# Side-chain changes in a minibinder against a TetR-type protein

The binder covered a mostly helical surface of an HTH tetR-type domain-containing protein from Alphaproteobacteria, spanning a hydrophobic patch, an exposed histidine and an acidic stretch. All structures and outcomes here came from structure prediction, not measurement, and real binding may differ.

Target: MEATQSRWHRRKDARPAEILEAALAVFAEKGFAAARMEDISRRAGVTKGTIYLYFDSKESLFKALIRQSISPAIAGAKEQVNNFHGPAGDLLRLVLTRIGHFIATSDRVVLPKIIVAEAGNFPELARFYRNEIIAQGLGLLTGLIARGVTSGEFRAVDPGHVARISIAPLLLAAFWRTSFAQFDDEPYDHAGMIETHIDLLLAGLSAGG

Starting binder: GDALFDALVDEFVARFNAPEQPFFRRLFAHRKRRIERAAEDNGESDDEVRAKKLYYINLYFEFYDEPFLDAFRR

Backbone model:
């Protein structure tokens, strides 16, 4: 009796992960604007009151999804960049491949797509994503490109401009996967695109010439 | 020729969940072809080509350690 009741209470009270998975599914199906807390509670198999024990709003659910998945991925990438002592070109390849892998394989790829589509109507969510994700990711890329410029491996460029250029095709791939790929006859070749992008980028950064 | 590279690719991708493995297999296949094409254009030896392929795959082993892979497996 008590062991079963304890397990029930623990599972019921410790359900934020199941609520977040339900929220991700609802956001993916309906978008952020049309998603309702009622939809999320129904999908998670909990009451709306239970959701409100953990999350004040769908905005807080969206932020929690970002902090659960994308934020730790960026933090992990920063650690790896700080510990890597080889050529900046190799590091840039590894970081862009990491991002491309996420875009090609993660169900969380819908979150960046939602931000791009709905930022105009949800400025506090856009500010959160810009400051917590975009600024951190661009800072990482800018820093590693600057290492290559300083070492003489890369020719003189604006590292901030190159950082933005380096991520732009990956953002397009994320948008394509979440919006248009269902209408393609063949699967999008994420790996081929990324290798092509990296080859072109590194050729353009080369200190030759 | 490519037996060691192919074995290392198998070992690397086995660290990922099954749905994620095709991405890396295709990635390494693309890189292998690009190394081979450049070698044809530049007249590089088989030993130089093999060394580039092994450098490439070992770079991924060094960078993608277990804590990084754990963050990715969610």
């Amino acid at each position: 009796m008590e062991a079963t009741q304890s397990r029930w209470h623990r599972r019921k009270d410790a359900r934020p992960a199941e609520i977040l998975e339900a929220a991700l599914a609802v956001f993916a199906e309906k978008g952020f604007a049309a998603a309702r807390m009622e939809d999320i509670s129904r999908r998670a198999g909990v009451t709306k009151g239970t959701i409100y024990l953990y999350f004040d709003s769908k905005e807080s659910l969206f932020k929690a999804l970002i902090r659960q998945s994308i934020s730790p991925a960026i933090a992990g990438a920063k650690e790896q960049v700080n510990n890597f002592h080889g050529p900046a070109g190799d590091l840039l390849r590894l970081v862009l491949t990491r991002i491309g892998h996420f875009i090609a394989t993660s169900d969380r790829v819908v979150l960046p797509k939602i931000i791009v589509a709905e930022a105009g109507n949800f400025p506090e969510l856009a500010r959160f994503y810009r400051n917590e994700i975009i600024a951190q990711g661009l800072g990482l890329l800018t820093g590693l490109i600057a290492r290559g410029v300083t070492s003489g491996e890369f020719r003189a460029v604006d590292p901030g401009h190159v950082a933005r250029i380096s991520i732009a095709p990956l953002l397009l791939a994320a948008f394509w996967r979440t919006s248009f790929a269902q209408f393609d006859d063949e699967p999008y070749d994420h790996a081929g695109m990324i290798e092509t992008h990296i080859d072109l980028l590194l050729a353009g950064l080369s200190a030759g010439g | 020729g490519d037996a060691l590279f192919d074995a290392l690719v198998d070992e690397f991708v086995a660290r990922f969940n099954a749905p994620e493995q095709p991405f890396f297999r295709r990635l390494f296949a693309h890189r292998k072809r690009r190394i081979e094409r450049a070698a044809e254009d530049n007249g590089e030896s088989d030993d130089e080509v093999r060394a580039k392929k092994l450098y490439y795959i070992n770079l991924y082993f060094e960078f993608y350690d277990e804590p990084f892979l754990d963050a990715f497996r969610r």

Residues numbered 1 to 74 belong to the binder; every higher number belongs to the target.

## Trial 1

Glu20Ser and His30Tyr, both in helix 2, were predicted to improve binding. Ser20 kept the hydrogen bond to target His101 and rested against it instead of Thr105. Tyr30 hydrogen-bonded to Thr196 in place of Asp189. Either change could have been responsible, and both were carried forward.

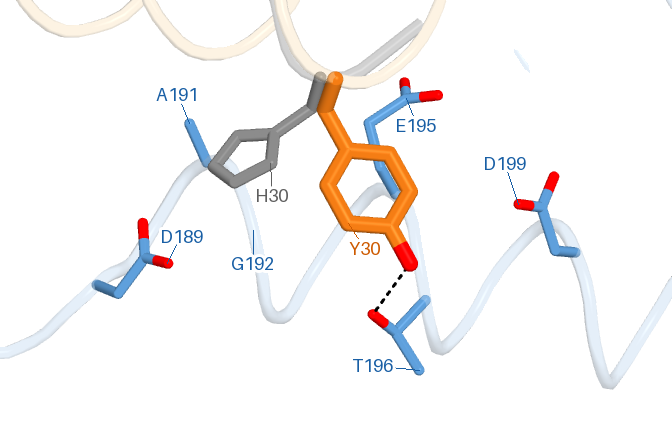
His30Tyr near Asp189 and Thr196, with the old side chain gray, the new one orange and target residues blue. In every panel, a dashed line is a polar contact in that particular model; the description keeps to bonds found in a majority of the models.

## Trial 2

Tyr60Met in helix 3 and Phe68Tyr in helix 4 also improved predicted binding and joined the running best. Met60 lost the hydrogen bond to target Thr97, while Tyr68 formed hydrogen bonds to His101 and the Arg98 backbone. The added hydroxyl may have outweighed that loss. Nearby in helix 2, Tyr30 switched its bond to Asp189.

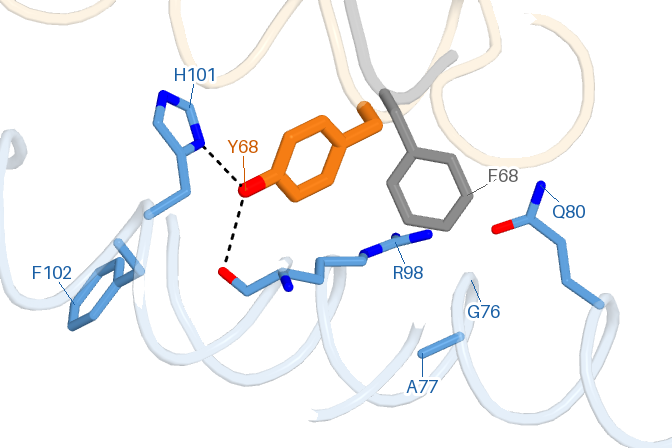
Phe68Tyr beside target Arg98 and His101.

## Trial 3

Leu27Tyr with Glu62Ala left predicted binding about the same, and neither was kept. Tyr27 added a hydrogen bond to target Thr97 and contact with Ala191, without evident benefit. Ala62 still bonded to Gln80, since that interaction used the binder's backbone.

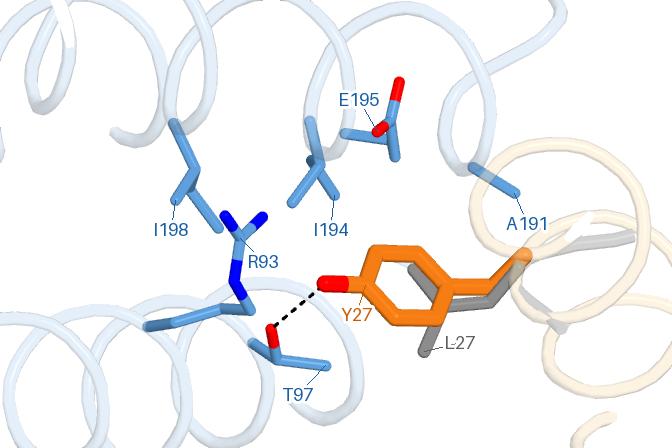
Leu27Tyr among target Thr97, Ala191 and Glu195.

## Trial 4

Ser20Glu and Tyr30Ser were predicted to impair binding and were dropped. Glu20 left target His101 for Thr105. Ser30 touched only Glu195, probably being too short to cover Asp189, Ala191 and Gly192 as the ring had.

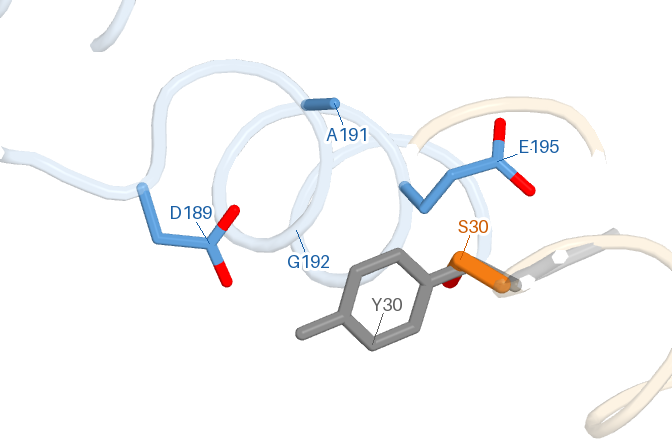
Tyr30Ser facing target Asp189, Ala191, Gly192 and Glu195.

## Trial 5

Predicted binding fell sharply with Arg31Tyr, Phe63Val and Phe72Gln, so the running best stood. Tyr31 lost the salt bridge to target Glu195, Val63 no longer reached Val95, and Gln72 traded packing against His101, Phe102 and Ser106 for a hydrogen bond to Thr105. These losses could not be weighed separately.

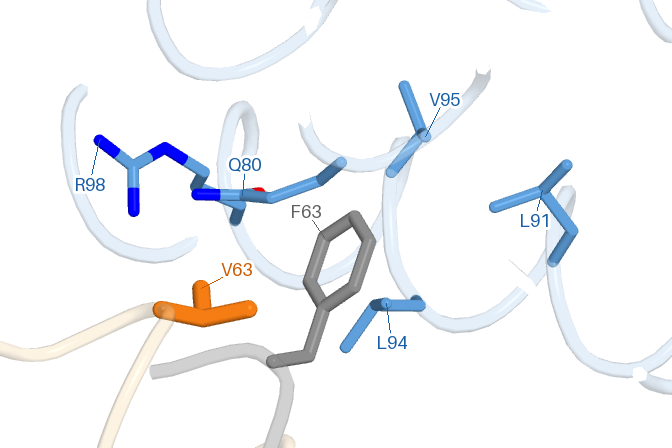
Phe63Val near target Leu94, Val95 and Arg98.

## Trial 6

Phe63Tyr with Tyr64Glu impaired predicted binding and was discarded. Tyr63 left target Leu94 and Val95 and hydrogen-bonded to His101, suggesting that the hydrophobic patch accommodated a hydroxyl poorly. Glu64, in the loop after helix 3, lost Arg98 and found no lasting partner.

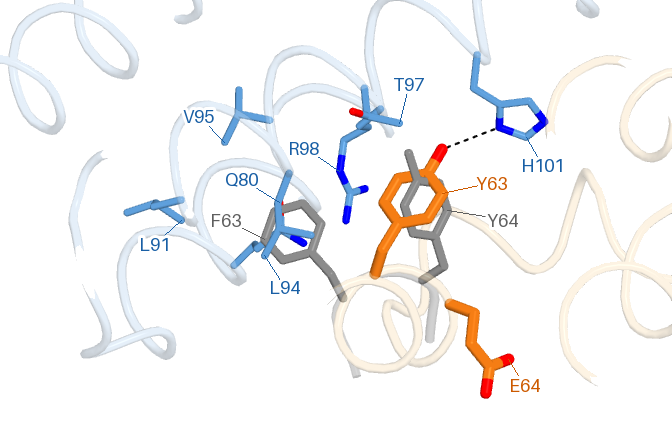
Phe63Tyr and Tyr64Glu around target Leu94, Arg98 and His101.

## Trial 7

Ser20Gln and Leu59Met were expected to impair binding and were not retained. Gln20 hydrogen-bonded to target His101 and Thr105, but its packing moved to Thr105. Met59 kept leucine's neighbors, Phe84, Asp90 and Leu94. The contacts did not clearly explain the decline.

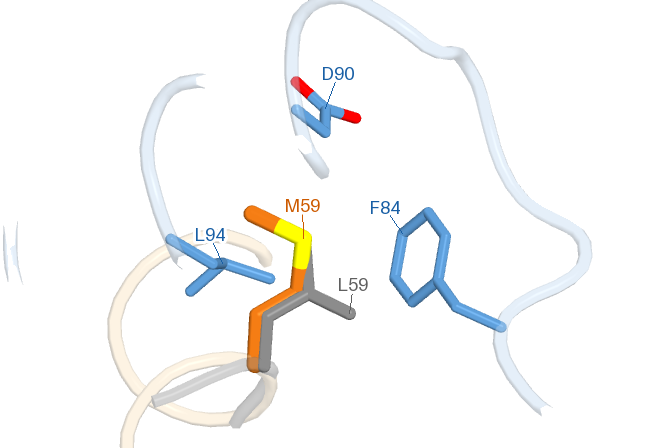
Leu59Met beside target Phe84, Asp90 and Leu94.

## Trial 8

Together, Ser20Thr, Arg31Glu and Arg34Gln were predicted to impair binding severely and were rejected. The binder could not be placed reliably, leaving its new contacts unknown. The arginines had formed salt bridges with target Glu195 and Asp199, so removing them and adding negative charge plausibly turned attraction into repulsion.

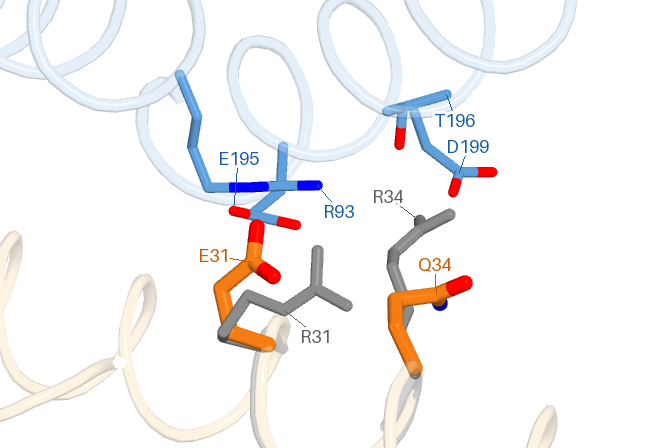
Arg31Glu and Arg34Gln, laid onto the earlier design's pose, near target Arg93, Glu195 and Asp199.

## Trial 9

Phe24Tyr and Phe63Trp made little difference to predicted binding and were not adopted. Tyr24 gained a hydrogen bond to target His101, and Trp63 stayed in the hydrophobic patch, reaching Leu91. Hydrogen bonds lost by binder Tyr64 and Asp65 may have offset those gains.

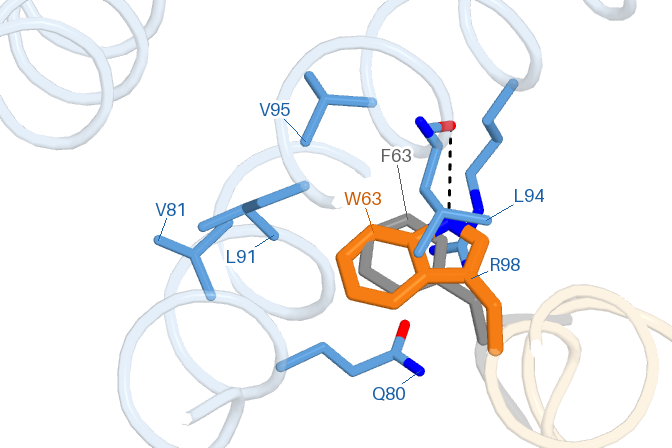
Phe63Trp among target Leu91, Leu94 and Val95.

## Trial 10

With Ser20Glu and Arg31Tyr, predicted binding weakened, and the running best remained. Glu20 bonded to target His101 but again leaned on Thr105. Tyr31 preserved packing against Arg93 and Glu195 without the salt bridge, suggesting that bulk could not substitute for charge.

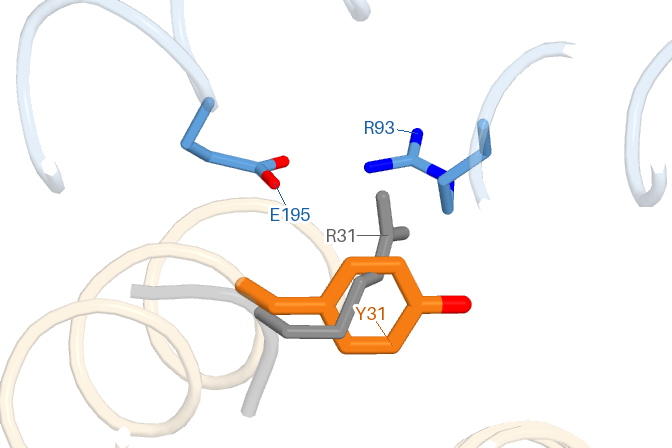
Arg31Tyr beside target Arg93 and Glu195.

## Trial 11

Glu62Gln and Asp65Glu were predicted to leave binding essentially unchanged, and neither was kept. Gln62 maintained its backbone bond to target Gln80. Glu65 only grazed Gln80, so the hydrogen bond from Asp65 seemed dispensable.

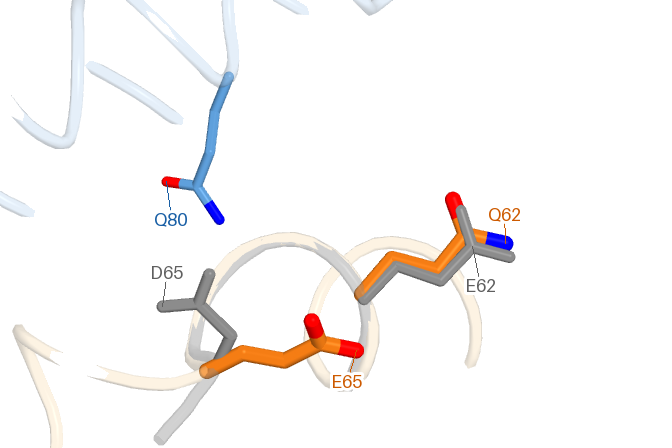
Glu62Gln and Asp65Glu near target Gln80.

## Trial 12

Arg26Gln, Leu27Tyr and Tyr64Phe were predicted to improve binding and entered the running best. Tyr27 hydrogen-bonded to target Thr97 and extended onto Ala191 and Ile194. Gln26 gave up a salt bridge to Asp189, while Phe64 exchanged a bond to the Arg98 backbone for packing against Thr97. Because Leu27Tyr had brought no gain in trial 3, its companions probably mattered.

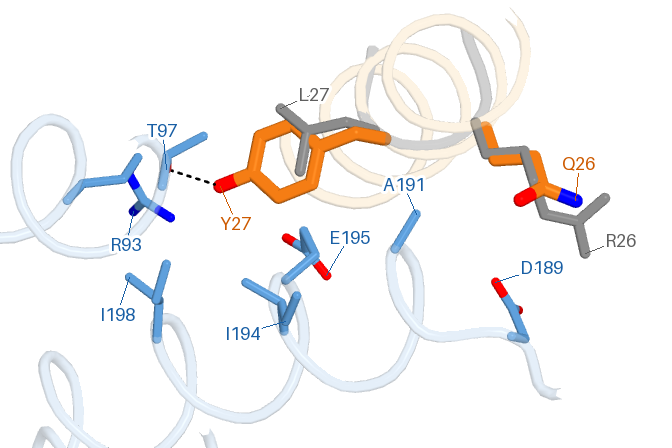
Leu27Tyr and Arg26Gln near target Thr97, Asp189 and Ile194.

## Trial 13

Tyr27Ser, Arg31Phe and Phe63Ser greatly impaired predicted binding and were set aside. Ser27 lost target Thr97, Ala191 and Ile194, Phe31 lost the Glu195 salt bridge, and Ser63 lost Leu91 and Val95. New hydrogen bonds from the serines apparently could not compensate.

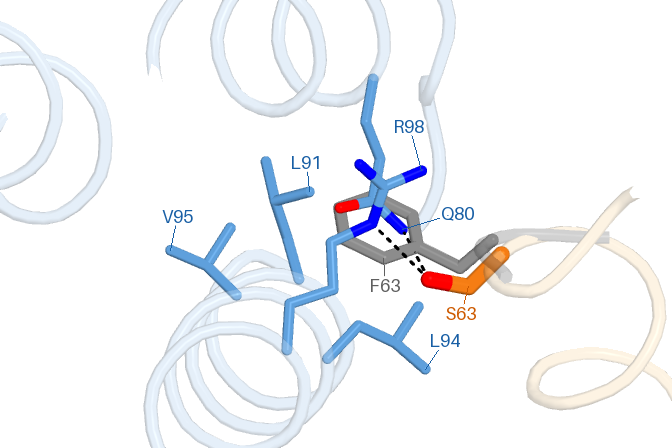
Phe63Ser facing target Gln80, Leu94 and Arg98.

## Trial 14

Modelled binding declined with Tyr30Phe and Arg31Ala, and both were dropped. Phe30 kept the ring's packing but lacked the hydroxyl that bonded to target Asp189. Ala31, short and uncharged, scarcely reached Glu195. Either missing polar interaction could have contributed.

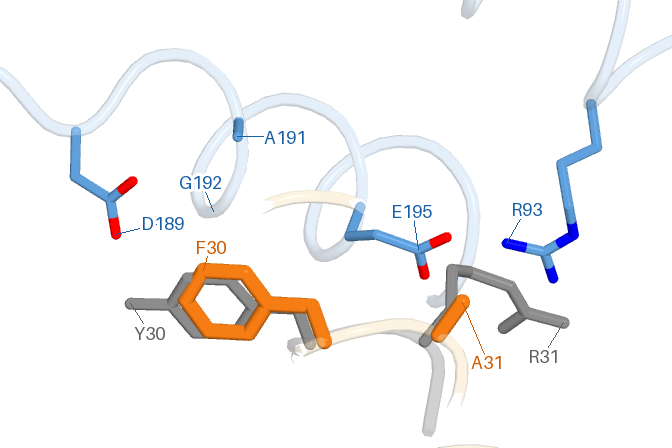
Tyr30Phe and Arg31Ala near target Arg93, Asp189 and Glu195.

## Trial 15

Tyr30His, Phe63Leu and Asp65Pro were predicted to impair binding heavily and were not kept. His30 still bonded to target Asp189 but covered less surface. Leu63 shifted toward Phe84, losing Leu91, Val95 and Arg98. Pro65 lost the Gln80 hydrogen bond and may have constrained its loop.

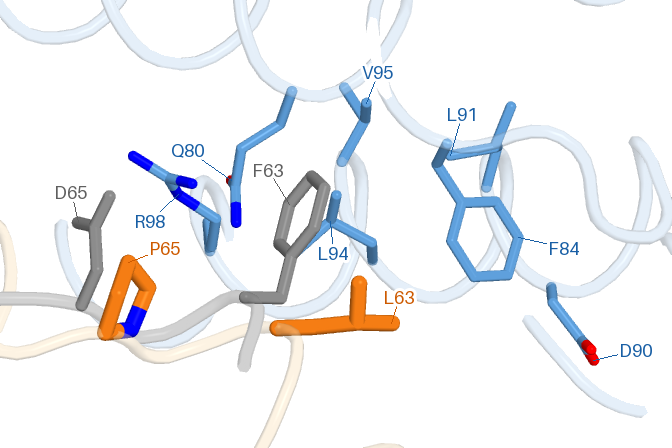
Phe63Leu and Asp65Pro around target Gln80, Phe84 and Leu94.

## Trial 16

Tyr68His and Phe72Asn weakened predicted binding and were discarded. His68 made no persistent contact where tyrosine had engaged target Arg98 and His101, and Asn72 only brushed His101. The smaller, more polar side chains probably loosened helix 4's hold.

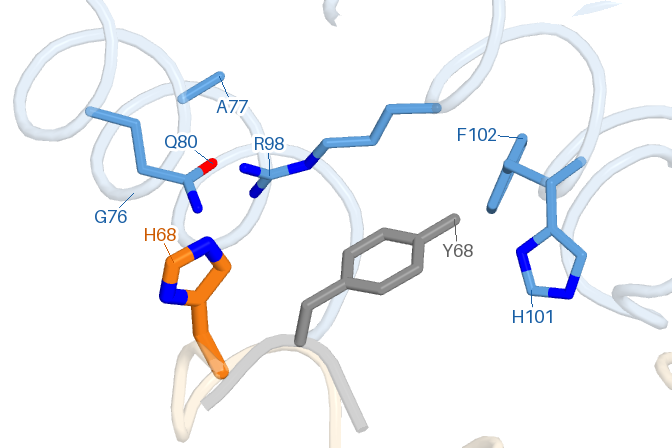
Tyr68His near target Arg98, His101 and Phe102.

## The resulting design

The best design came from trial 12 and was predicted to bind far better than the start, with a confidently modelled interface. It carried Glu20Ser, Arg26Gln, Leu27Tyr, His30Tyr, Tyr60Met, Tyr64Phe and Phe68Tyr.

Final binder: GDALFDALVDEFVARFNAPSQPFFRQYFAYRKRRIERAAEDNGESDDEVRAKKLYYINLMFEFFDEPYLDAFRR

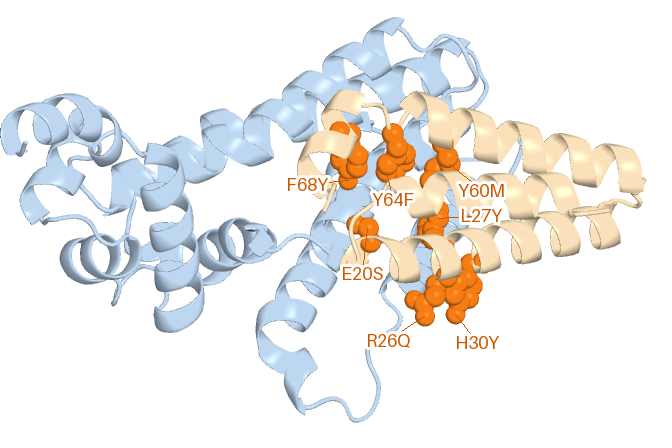
The final complex, with the target pale blue, the binder pale orange and side chains differing from the start as orange spheres.

## What the predictions favored

Every trial combined changes, so preferences at individual positions remained inferences. At the target's hydrophobic patch of Leu91, Leu94 and Val95, the predictions favored binder Phe63, with Leu59 and Met60 alongside. Tryptophan at 63 was tolerated.

Along the acidic stretch, they favored positive charge from binder Arg31 and Arg34 opposite Glu195 and Asp199, and Tyr30 for both packing and a hydrogen bond to Asp189. Around target Thr97, Arg98 and His101, they favored a small Ser20 and aromatic binder residues: Phe23, Tyr27, Phe64, Tyr68 and Phe72.

The changes to avoid, by these predictions, were tyrosine or smaller side chains at binder position 63, replacing Arg31, enlarging Ser20, and trading interface rings for small polar groups, even when new hydrogen bonds formed.